# Design review: a minibinder against arsenate reductase

The target is a bacterial thioredoxin-coupled arsenate reductase of the LMWP family, an enzyme that reduces arsenate to arsenite. The site comprises an exposed β-strand edge and the helix beside it, which mixes hydrophobic and acidic side chains.

Target sequence: MNQNKKQQTIVFVCTENACRSQMAEAFAKILKNSGIEVYSAGSKPTGKINQQTILSMKALNYDMGKHSSSGMDALPEITFDWLVTMGCGEQCPSIQAKYRVVWNIPDPKNMDPADFDWVRDLIQENVTHLIKAIQNNSTDT

Starting binder: QKKKKKYIRFIVDVEYNGEHYIIITYYQSEKERKKWLKELKEKEKKNPGFKILSIEKVELIIIRQ

Structure prediction before any mutation:
């Protein structure tokens, strides 16, 4: 039902779609209202969500079980309202977007769990700030 | 129980080849801050399609449960 109604669209992209963009998608889904549709993708997806991503998000009571690592070819062929990239910079491929944001957040893939969790918390802060900005511009404040 | 980590967050508004970008970066050391800012200004100097429109510096404190 809600897939066809007009709403703001956000896509989070990192290289593998296994850590950063997965956590960003999860936090956005927790925080969003019904006026926001959230996607994620990888420029070079592995096809698996990183195990530490699953464990770190489980510690916050979020089940990654419905998430998957996928490429940009799985995205709808639309112009997104927001494209957020982490680690692919200008090389993020031809995704059409109205607003482009680069988050220079280090890849946590090989970090120990404590540093991984600080990267998670940094992503959470950035997502919170973004979702609040979008919701203040489009609806009730 | 509560743990804190401090960052200095730069929010940089740029125009690159006619498209508007917002770049958000973070540092925890003065060496990293100076290096990053120098590299950003050199990119503008060397790339005529890259324009820095504004730079905002904000202290960011992340609190974890």

Nothing here has been tested at the bench: all structures and effects on binding are a model's predictions. The binder has 65 residues, so higher numbers belong to the target, and the rest are the binder's unless marked otherwise.

In the starting design, binder strand 2 pairs with the target's edge through backbone hydrogen bonds from I22 and I24. Strands 1 and 3 and the terminal loops face the target helix. Each trial makes several replacements in the current lead, initially this design, so its outcome belongs to the combination.

## The strand edge and the acidic helix

Trial 1 makes I22E and L60N, which are predicted to be damaging. I22 lies against target V101 in the paired strand, while L60 on strand 3 rests on target E125. The variant has no reliable bound arrangement. Both positions trade hydrophobic packing for polarity, a plausible cost, and the starting design stays.

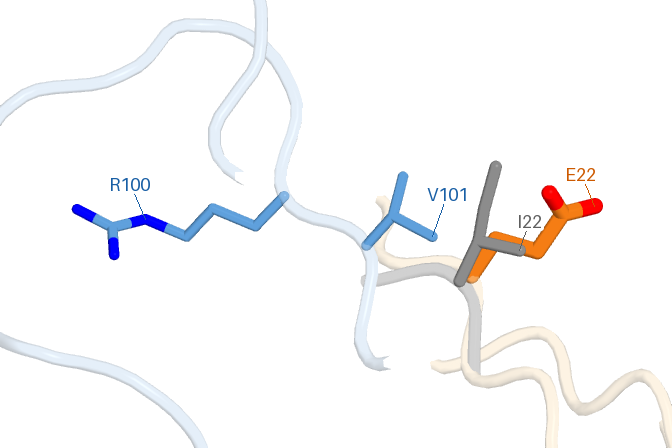
I22E is shown beside target R100 and V101, with the old side chain gray, the new one orange and target residues blue. Here and below, any dashes link polar atoms that lie close in one sampled model; only those that persist from model to model count as bonds in the text.

Trial 2 combines Y21W and R64Q, a pair predicted to be advantageous. On strand 2, the larger ring of W21 keeps the contact with target R100 and extends to V102. In the C-terminal loop, Q64 still touches target W118 and gives up salt bridges to D117 and D121, but it also removes a positive charge near target R120. Broader packing, less repulsion or both may explain the gain. Both replacements enter the current lead.

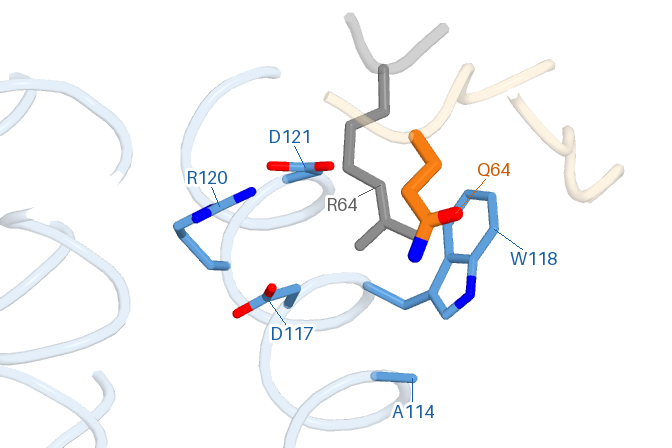
R64Q is shown among target D117, W118, R120 and D121.

In trial 3, L60V and Q64K are predicted to be severely damaging. The lead sets L60 against target E125 and Q64 against W118, whereas the variant cannot be placed with confidence. Valine may be too short, and lysine may restore the repulsion with target R120. Neither is kept.

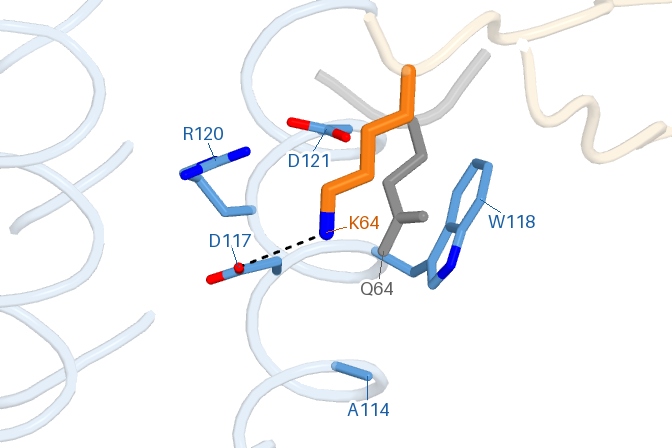
Q64K appears with target D117, W118, R120 and D121.

## Around target W118 and E125

Trial 4 introduces K5R, Y26N and I62L, and the set is predicted to be advantageous. On strand 1, R5 keeps the lysine's salt bridge to target D115 and its contact with W118. On strand 2, N26 stays against target L122 but loses the tyrosine's contact with I105 and hydrogen bond to N126. L62 on strand 3 adds target L122 to its contacts with W118, D121 and E125, and Q64 gains a hydrogen bond to D121. A closer fit along the helix may outweigh the losses. All three are carried forward.

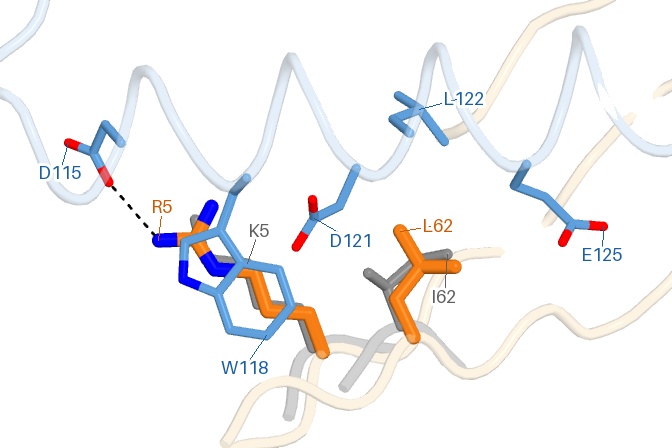
I62L and K5R are drawn with target D115, W118, D121, L122 and E125.

For trial 5, R5K with R9M, the prediction is strongly damaging. No dependable complex emerges. In the lead, R9 on strand 1 forms a salt bridge with target E125 and a hydrogen bond with N126, which methionine cannot reproduce. Since K5 bridges to target D115 in an earlier lead, R9M is the likelier cause.

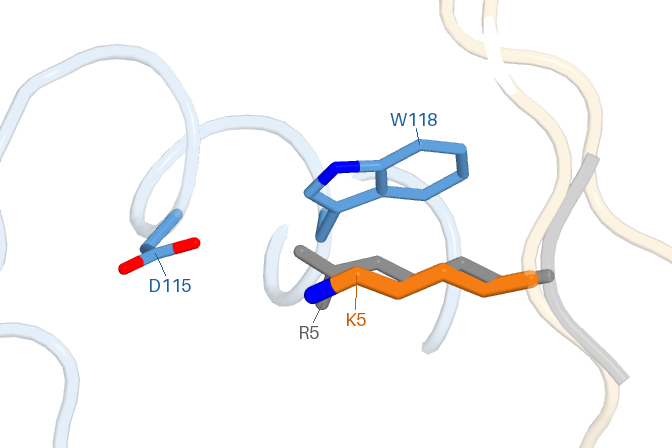
R5K is shown next to target D115 and W118.

Trial 6 pairs Y7A with Q64K and is predicted to be highly damaging. Y7 on strand 1 only grazes target W118 and L122, so its contacts explain little of why the variant lacks a credible placement. Its ring may support the binder's own structure, or lysine may be a poor substitute where Q64 hydrogen-bonds to target D121.

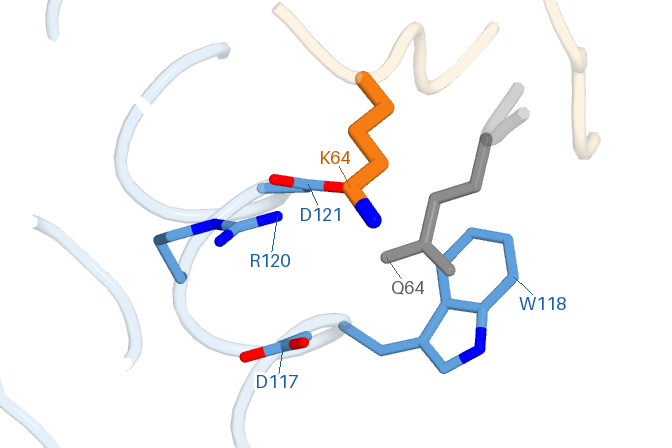
Q64K is laid onto the earlier design's pose near target D117, W118, R120 and D121.

R5A and W21R, in trial 7, are predicted to be severely damaging. The binding geometry becomes uncertain. Alanine cannot reach target D115 or cover W118 as R5 does. W21 lies across target E90, R100 and V102, where an arginine could be repelled by R100.

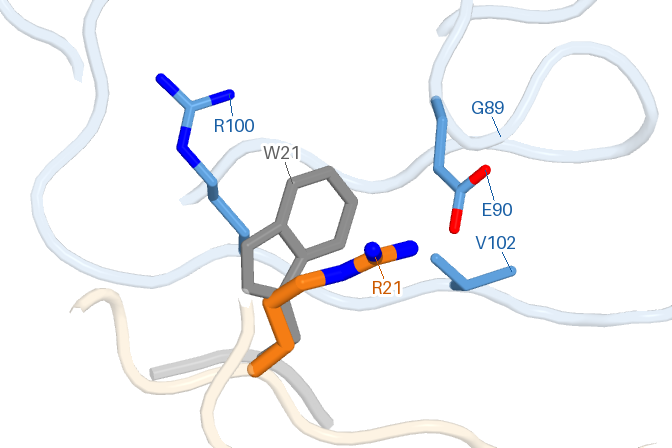
W21R is overlaid on the earlier design's pose with target G89, E90, R100 and V102.

Trial 8 tries R5M and R9E, with a strongly damaging predicted effect. The model finds no convincing complex. Both arginines pair with acids on the target helix, D115 and E125. Removing their charges and placing a glutamate opposite E125 probably undoes that complementarity.

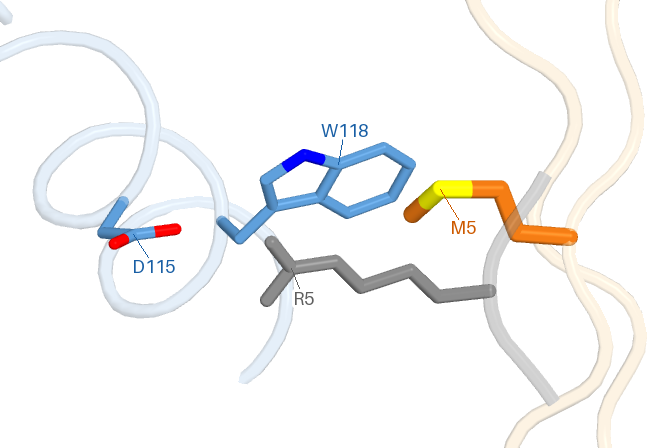
R5M is superimposed on the earlier design's pose beside target D115 and W118.

## The flanks of the site and the helix face

Trial 9 brings together K4G, Y16F and Q64Y, predicted to be very damaging. In the lead, K4 skims target W118, Y16 touches E90, and Q64 meets W118 and D121. The variant has no trustworthy placement. Glycine may loosen strand 1, or tyrosine may fit poorly at position 64, but the causes cannot be separated.

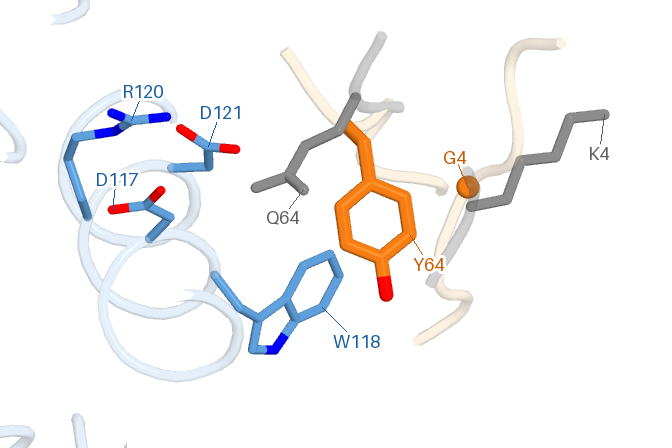
Q64Y and K4G are shown with target D117, W118, R120 and D121.

In trial 10, W21E and L62M are predicted to be tolerated, with essentially no net change. E21 retains target R100 and V102 but loses E90, as do binder Y16 and K43. M62 retains target D121 and L122 but loses W118 and E125, while Q65 gains hydrogen bonds to D121 and Q124. Those bonds, and an acid beside R100, may offset the lost packing. The current lead keeps W21 and L62.

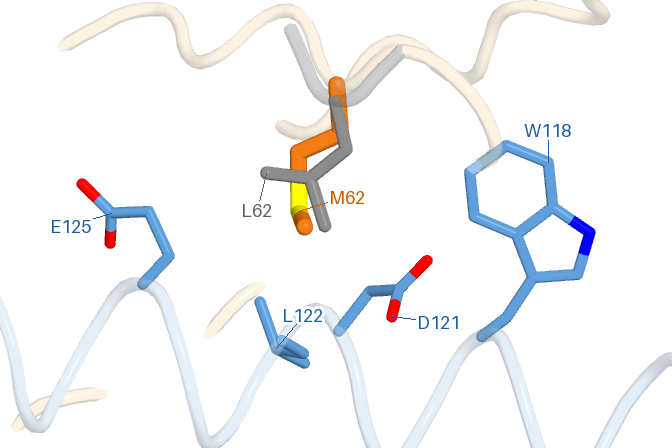
L62M is drawn against target W118, D121, L122 and E125.

Trial 11 makes Y7F and L60G, a combination predicted to be severely damaging. F7 now touches target E125, but G60 loses the leucine's contact there, and Q64 loses its hydrogen bond to D121. Glycine both removes a side chain and tends to destabilize strands, which the new contacts apparently cannot make up for.

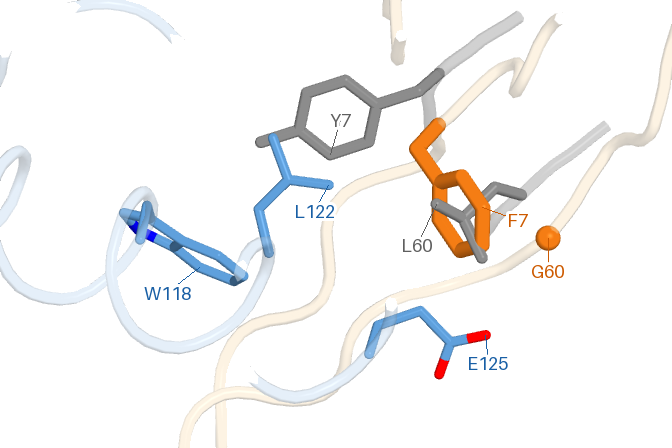
Y7F and L60G appear with target W118, L122 and E125.

The replacements of trial 12, R9S and Q64Y, are predicted to be highly damaging. No reliable docking remains. Serine lacks the charge and reach that R9 uses at target E125 and N126, and tyrosine may not reproduce the hydrogen bond from Q64 to D121. Either could be responsible.

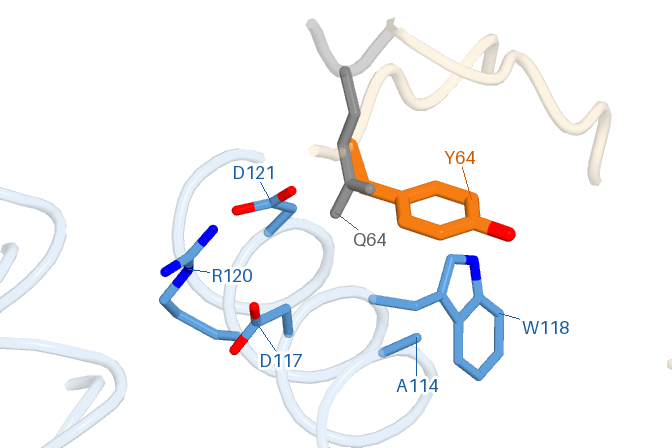
Q64Y is shown near target D117, W118, R120 and D121.

## The paired strand and its neighbours

Trial 13 changes strand 2 with H20N and I24L, which are predicted to be advantageous. H20 only brushes target R100, whereas N20 forms a backbone hydrogen bond with it and rests against Y99. L24 preserves the backbone bonds to target V102 and N104 and the contact with W103. Elsewhere, Y7 settles onto target L122, and Q65 takes over from Q64 in bonding to D121. Longer strand pairing is a plausible source of the gain, and both replacements join the current lead.

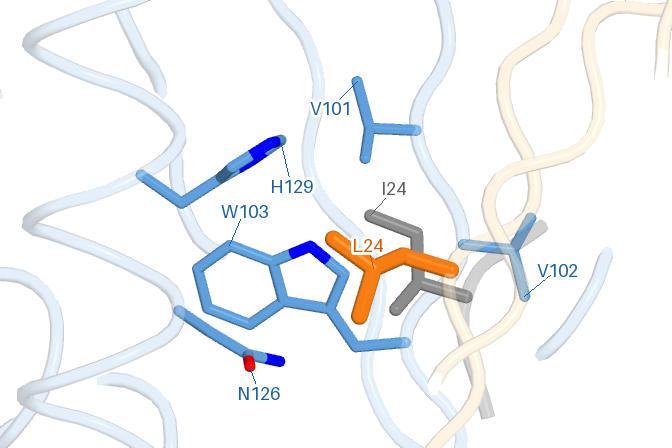
I24L is drawn with target V101, V102, W103, N126 and H129.

With Y7Q, Y16R and Q64G, trial 14 is predicted to be strongly damaging. The outgoing side chains touch target L122, E90 and W118, respectively, and the variant has no well-defined position. Losing two aromatic rings and the glutamine probably removes too much packing.

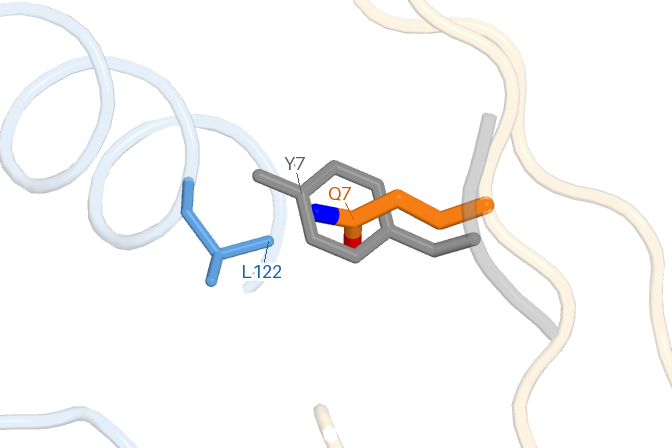
Y7Q is laid onto the earlier design's pose beside target L122.

Trial 15 makes T25M and Y27F, and the predicted effect is advantageous. M25 lies against target N104 as threonine does, and position 27 remains only marginally in contact with it. L24 even loses its backbone bond to N104, so the contacts do not explain the gain. Both strand 2 replacements are carried forward.

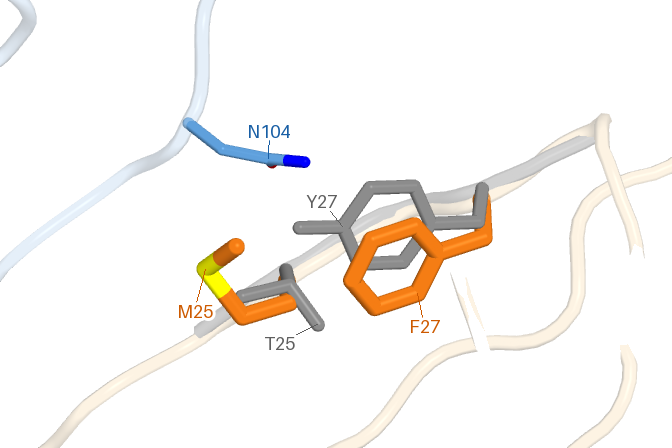
T25M and Y27F are shown beside target N104.

In trial 16, R9M, L24T and R33F are predicted to be severely damaging. The binder shifts to a different pose. M9 touches target V101 instead of E125 and N126, and T24 exchanges the backbone bond to V102 for bonds to N104 and N126. Position 33, in the binder's helix, has no consistent target contact either way. Losing the R9 salt bridge may permit the shift, and the added hydrogen bonds do not rescue it.

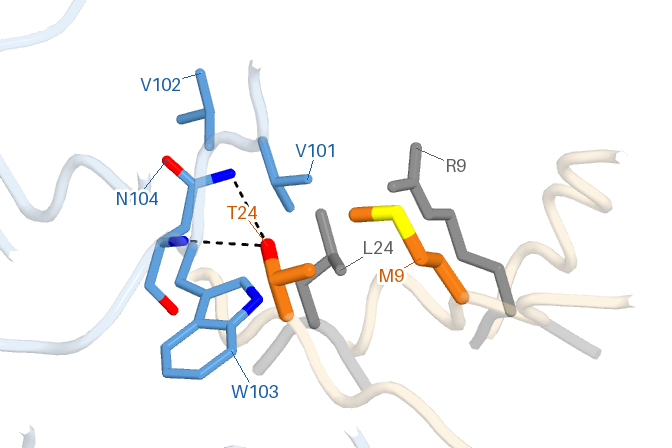
L24T and R9M appear with target V101 to N104, with the old binder laid onto the new pose.

Trial 17 combines M25S and Q64L, for a very damaging predicted result. S25 hydrogen-bonds to target N104 in place of methionine's packing, and L64 touches D117 as well as W118. However, packing is lost between Y7 and target L122, R9 and E125, and N20 and Y99. The local gains may come at the expense of the wider fit.

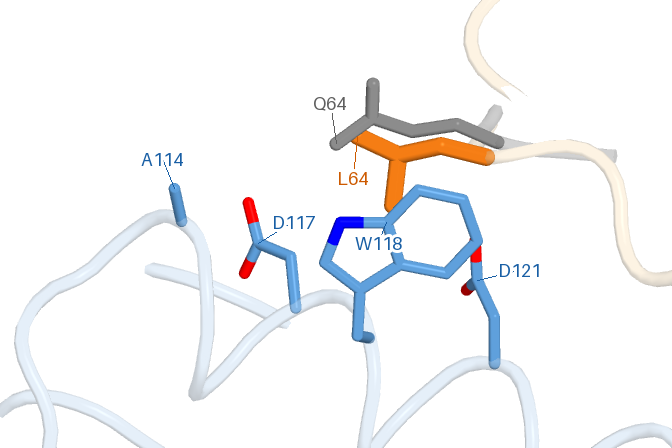
Q64L is drawn with target A114, D117, W118 and D121.

K3V and N26D, in trial 18, are predicted to be strongly damaging. V3 in the N-terminal loop gains firmer contact with target W118. In the lead, N26 hydrogen-bonds to target N104 and N126 and rests on L122, but D26 only grazes L122. The salt bridge from R9 to target E125 also disappears. A negative charge beside this acidic helix is the likely problem.

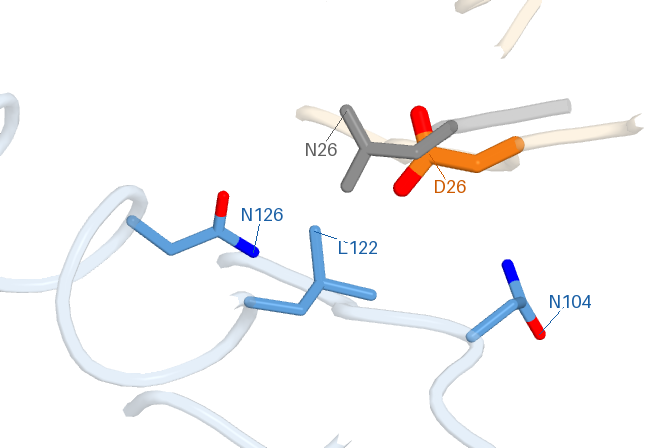
N26D is shown with target N104, L122 and N126.

## The whole interface

The best design is the lead from trial 15, predicted to be far better than the start. It carries K5R, H20N, Y21W, I24L, T25M, Y26N, Y27F, I62L and R64Q.

Final binder: QKKKRKYIRFIVDVEYNGENWIILMNFQSEKERKKWLKELKEKEKKNPGFKILSIEKVELILIQQ

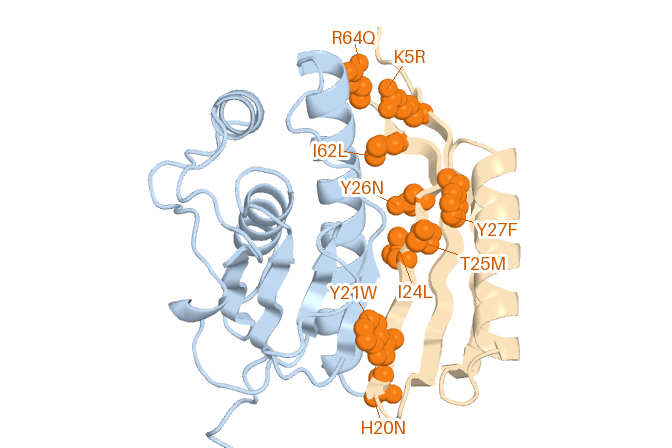
The final complex shows the target in pale blue and the binder in pale orange, with side chains that differ from the start as orange spheres.

The predictions favor a binder that pairs with the target's strand edge while covering the adjacent helix, although no replacement is tested alone. Along the edge, N20, I22 and L24 supply backbone bonds to target R100 and V102, with hydrophobic side chains favored at 22, 24 and 25. Position 21 suits tryptophan and tolerates glutamate alongside L62M.

On the helix, they favor arginines at 5 and 9 opposite target D115 and E125, tyrosine at 7 against L122, and leucines at 60 and 62 over the surface from W118 to E125. Neutral amides suit positions 26 and 64.

They argue against replacing R9, shortening L60 or introducing glycine at the interface. They also disfavor combinations that put an acid at 9, 22 or 26, or a positive charge at 21 or 64, near target R100 and R120.